Q: The target is a thioredoxin-dependent peroxiredoxin from Pseudomonadota: MLSAGQPAPLFELPDADLELFNLLDALGRHLMVLYFYAKDDTPGCTAQAIEFSDLEEEFRRCDCSVLGVSRDECFTHADFRDKHGLTVRLLSDLEGEVSRRYGVWREREIDGKLRFCMTRSTFIIDRKGVIRHAEYGVNPRGHAGEILERVRALHTKGIRNAHQQELGRHPQVQRDRSGRQHGRSG

The starting design is a 70-residue minibinder: MSDSDFNPDQLKAVNFARKIYKFLWKKQGGRGRVSYEDFRAEYVRQFAHSDMPADELEIIGDFVYEEANR

All structures and binding outcomes here are computed predictions, not measurements.

In the binder's first helix, Phe23 rests against target Leu18 and Leu20. Is predicted binding better after Phe23Met, or not?

A: It's far worse, and the mutant has no reliably modelled pose. Methionine is hydrophobic too, but its flexible chain probably cannot cover the two leucines as a broad ring does.

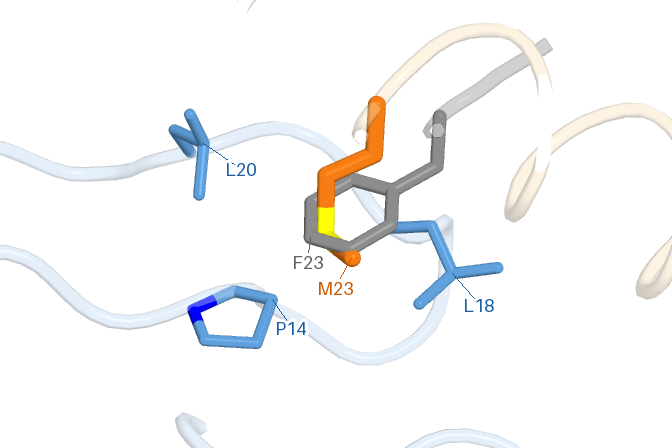
Phe23Met, with the old side chain gray, the new one orange, and target Pro14, Leu18 and Leu20 blue. Throughout, dashed lines are the polar contacts of just the one model drawn; the text goes by what most predictions agree on, which may be fewer bonds.

Q: Ala17, in the same helix, makes no lasting target contact. Is Ala17Ile expected to increase affinity?

A: No; little change is expected, so the parent stays. Isoleucine doesn't engage the target either.

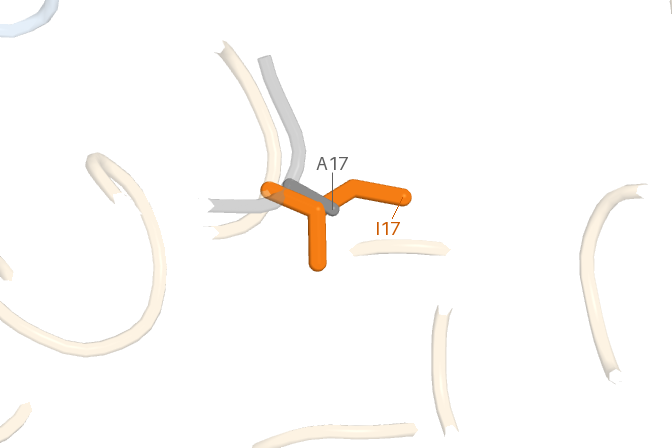
Ala17Ile, with no target residue close enough to draw.

Q: Binder Ala68, in the third helix, also lacks a steady partner on the target. Would Ala68Lys tighten or loosen the modelled grip?

A: Neither, likely. The lysine finds nothing on the target to pair with, and it isn't kept.

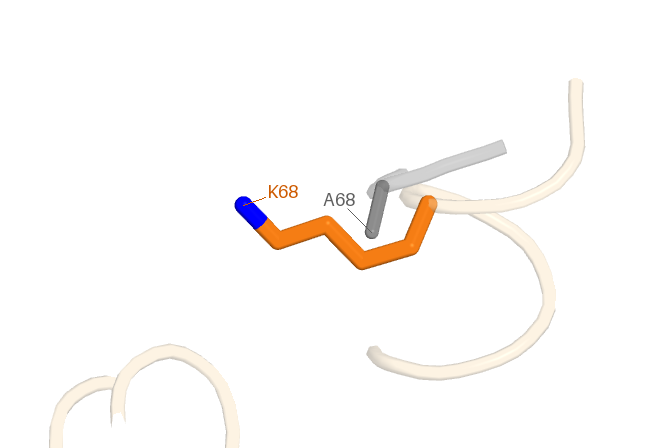
Ala68Lys, with no target residue nearby.

Q: In the binder's first helix, Lys12 and Lys19 form salt bridges with target Asp79 and Asp17 respectively, while Ala13 has no regular contact. Its loop residue His49 hydrogen-bonds to target Glu73. Would Lys12Tyr, Ala13Val, Lys19Met and His49Lys together strengthen the grip?

A: No, they greatly weaken the predicted grip, leaving no dependable pose. Removing two positive charges that face aspartates is a plausible cause, though the four effects can't be separated.

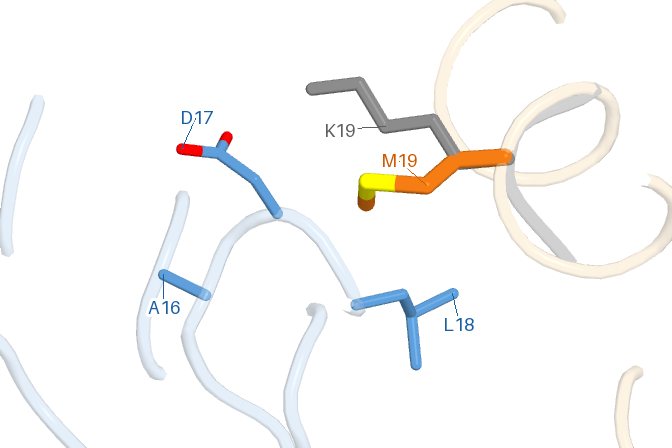
Lys19Met laid onto the parent's pose, with target Ala16, Asp17 and Leu18.

Q: Phe16, in the binder's first helix, lies against target Leu18, Cys74 and Phe75. In its second, Gln46 hydrogen-bonds to the backbone of Cys74 and Phe75, and Phe47 leans on Phe75. Its loop residue Ala48 grazes Glu73. Is binding better after Phe16Tyr, Gln46Met, Phe47Tyr and Ala48Leu?

A: No, it's predicted to be worse, and the binder's placement becomes uncertain. Methionine cannot replace glutamine's hydrogen bonds, and the tyrosine hydroxyls may suit this hydrophobic patch poorly.

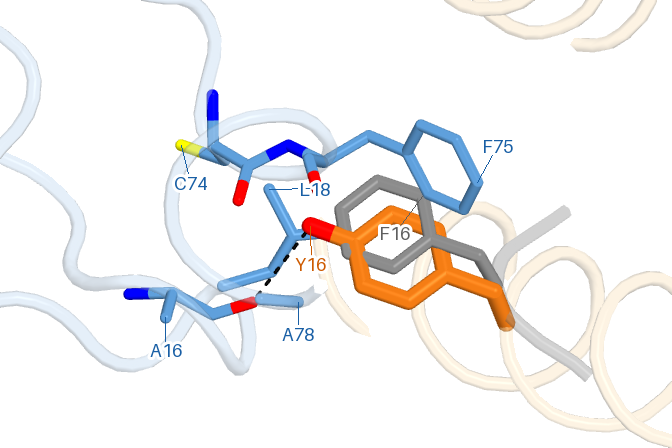
Phe16Tyr, with target Leu18, Cys74, Phe75 and Ala78.

Q: Back at binder Phe23, over the two target leucines, is Phe23Arg expected to increase affinity?

A: No; a large decrease is expected, with no convincing pose. The leucines presumably offer nothing to compensate for burying a charge.

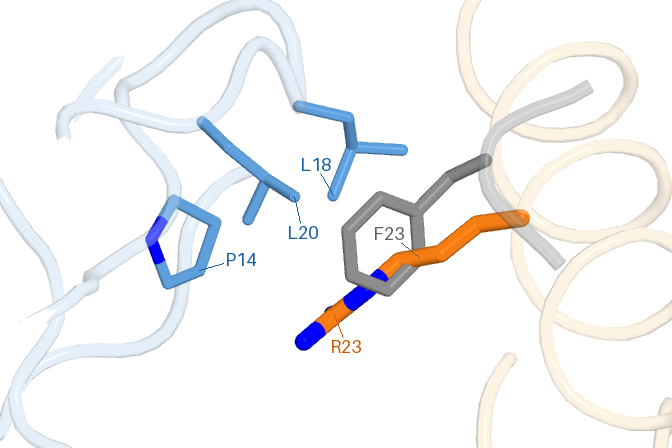
Phe23Arg, with target Pro14, Leu18 and Leu20.

Q: Suppose Phe23Arg comes with Gln46Tyr, Phe47Arg and His49Ile, which replace residues touching target Glu73, Cys74 and Phe75. Would that tighten or loosen the grip?

A: Loosen it greatly, in the prediction, and no clear pose emerges. Phe23Arg is already damaging alone, so this says little about the other three.

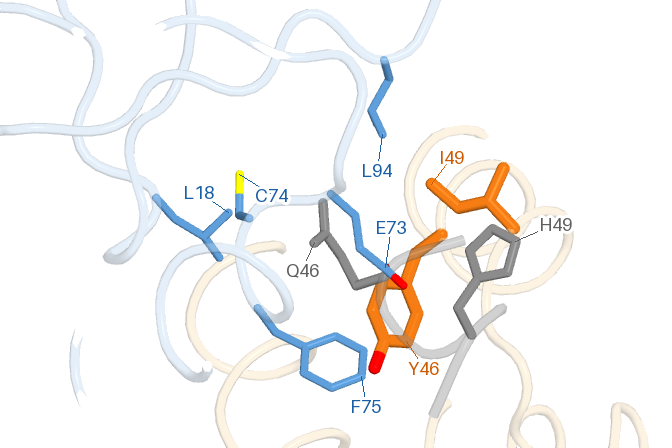
Gln46Tyr and His49Ile, with target Leu18, Glu73, Cys74, Phe75 and Leu94.

Q: Binder Ile20, in the first helix, touches target Leu18, whereas Ala17 and the third helix's Asp55 and Ala68 have no steady contact. Would Ala17Ile, Ile20Val, Asp55Glu and Ala68Lys strengthen the grip?

A: Yes, they strengthen predicted binding, and this mutant becomes the parent. Val20 still meets Leu18, the other three stay off the target, and binder Ser50, in the loop, now settles against target Phe75. Ala17Ile and Ala68Lys did little alone, so the gain may come from the other two or from the combination, perhaps through a subtly different fit.

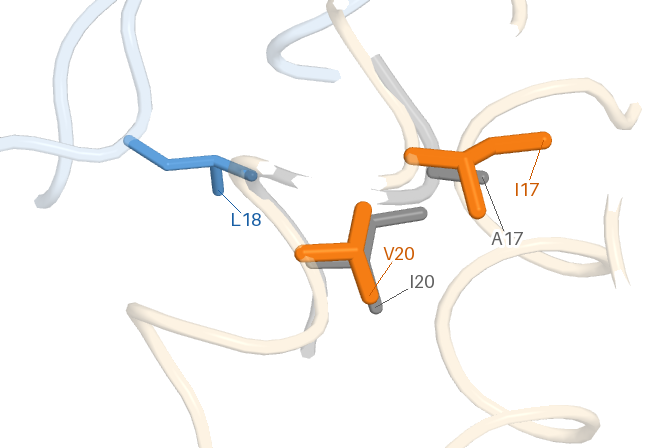
Ile20Val and Ala17Ile, with target Leu18.

Q: Binder Lys19 lies along target Asp17 and pairs with its charge. Is binding better after Lys19Asn, or not?

A: It's predicted to be worse. Asparagine hydrogen-bonds to the backbone of Asp17 and touches Leu18, but that apparently doesn't repay the lost salt bridge.

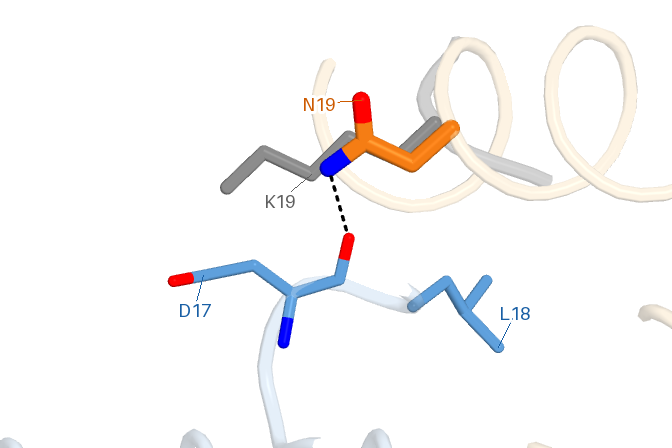
Lys19Asn, with target Asp17 and Leu18.

Q: Asp9 and Ile17 in the binder's first helix, and Gly61 and Lys68 in its third, make no lasting target contact. Are Asp9Glu, Ile17Ala, Gly61Ala and Lys68Ala expected to increase affinity?

A: No; a decrease is expected. The new residues also stay clear of the target, yet binder Ser50 loses its contact with Phe75. An indirect shift is possible, but the contacts don't show which substitution is responsible.

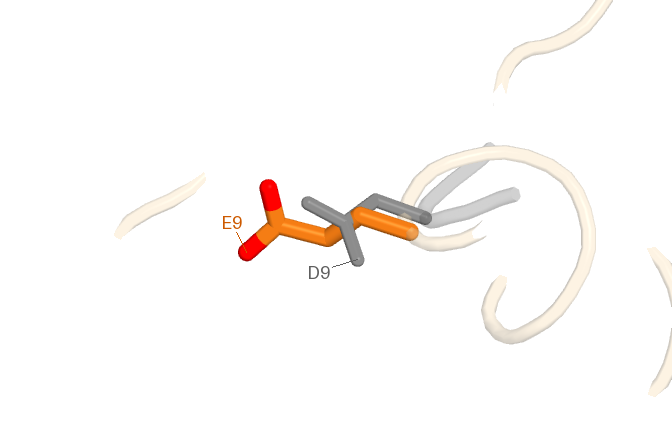
Asp9Glu, with no target residue in range.

Q: Binder Lys12 now pairs with target Asp79 and Asp82, and Phe16 reaches Ala78 as well as its earlier partners. Phe23 still covers the leucines, and Gln46 holds the target backbone. Would Lys12Arg, Phe16Val, Phe23Leu and Gln46Ile tighten or loosen the grip?

A: Loosen it sharply, as modelled, with no trustworthy pose. Arginine keeps the charge, so the loss of two rings and the glutamine's hydrogen bonds seems the likelier cause.

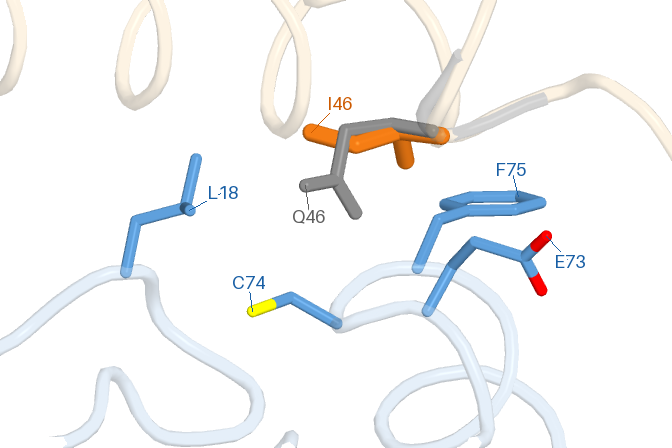
Gln46Ile laid onto the parent's pose, with target Leu18, Glu73, Cys74 and Phe75.

Q: Binder Ala48 only brushes target Glu73. Would Ala48Gly strengthen the grip?

A: No, it weakens the predicted grip a great deal. Glycine still brushes Glu73, but binder Ser50 comes away from Phe75. Glycine's extra backbone freedom may unsettle the loop.

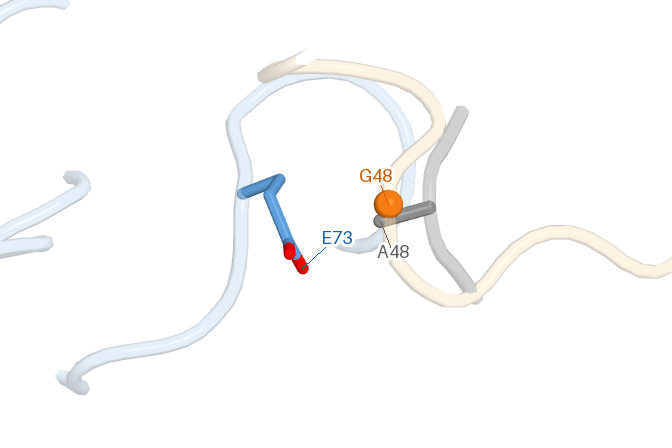
Ala48Gly, with target Glu73.

Q: Binder Lys12 and Lys19 pair with the target's aspartates, while Phe16 and Phe47 both meet its Phe75. Is binding better after Lys12Gly, Phe16Leu, Lys19Arg and Phe47Ser?

A: No, it's predicted to be far worse, and the mutant can't be placed reliably. Losing a charge and two rings probably strips away too much, though no single substitution can be blamed.

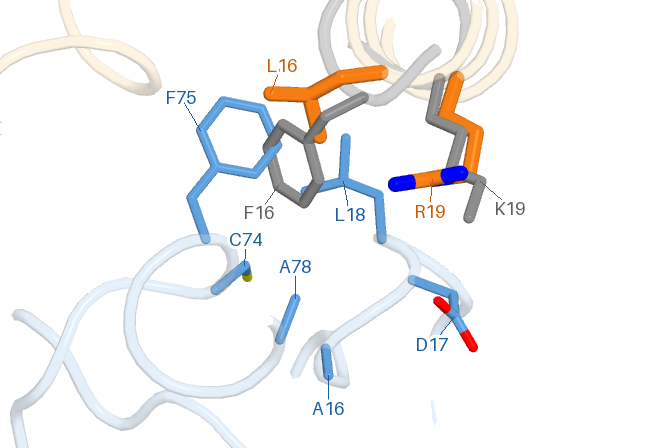
Phe16Leu and Lys19Arg, with target Asp17, Leu18, Cys74 and Phe75.

Q: Asp62, in the binder's third helix, has no steady target contact. Is Asp62Arg expected to increase affinity?

A: Yes, a large increase is expected, and this mutant becomes the parent. Arg62 has no steady partner on the target either, so direct contacts don't explain it. Trading a negative charge for a positive one may suit this acidic site from a distance, or stabilize the binder's fold.

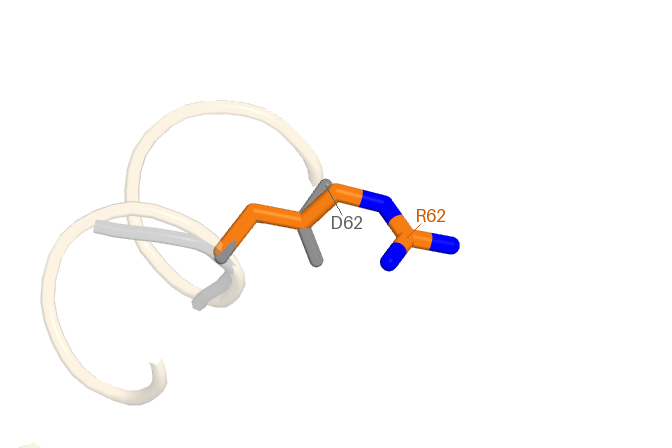
Asp62Arg, with no target residue near enough to show.

Q: Binder Phe23 now covers target Pro14 along with Leu18 and Leu20. Would Phe23Val tighten or loosen the grip?

A: Loosen it greatly, by prediction. Valine reaches only Leu18, and the binder also loses the packing of Lys19 against Asp17 and of Gln46 against Cys74. Taken with methionine and arginine, this suggests that the position needs a broad, flat hydrophobic face.

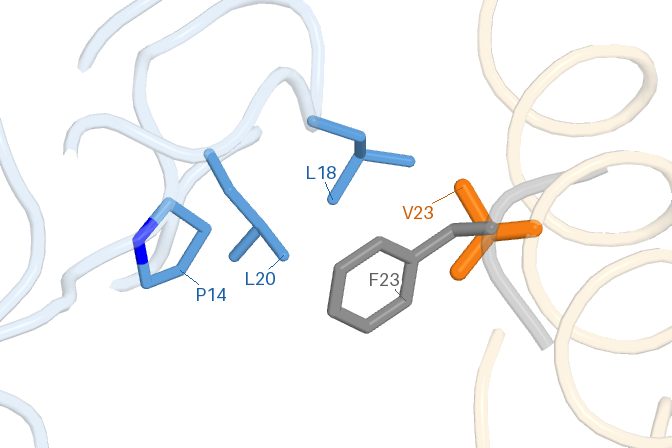
Phe23Val, with target Pro14, Leu18 and Leu20.

Q: Which design comes out best overall?

A: The one carrying Ala17Ile, Ile20Val, Asp55Glu, Asp62Arg and Ala68Lys. Its interface is modelled with confidence, and its predicted binding is far better than the starting design's: MSDSDFNPDQLKAVNFIRKVYKFLWKKQGGRGRVSYEDFRAEYVRQFAHSDMPAEELEIIGRFVYEEKNR

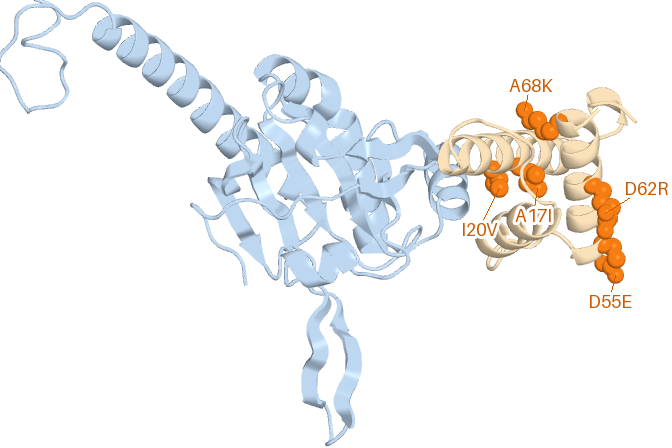
The final complex, with the target pale blue, the binder pale orange and the side chains that differ from the start as orange spheres.

Q: What does this target want from a binder?

A: The predictions favor an aromatic centre: binder Phe23 over target Pro14, Leu18 and Leu20, Phe16 against Leu18, Cys74 and Phe75, and Phe47 on Phe75. Binder Val20 adds a small hydrophobic contact with Leu18, and Arg45 rests on Leu94. Among the rings, the evidence is firmest for Phe23, since the others were changed only in groups.

Around that centre they favor positive charge, with binder Lys19 at target Asp17 and Lys12 at Asp79 and Asp82, plus hydrogen bonds from Gln46 to the backbone of Cys74 and Phe75 and from His49 to Glu73. Of these, only Lys19 was changed alone. They also favor a loop that keeps Ala48 and holds Ser50 against target Phe75, and arginine over aspartate at binder position 62, outside the interface.

They argue against shrinking the rings or swapping them for charged residues, neutralizing the interface lysines, and putting glycine at position 48.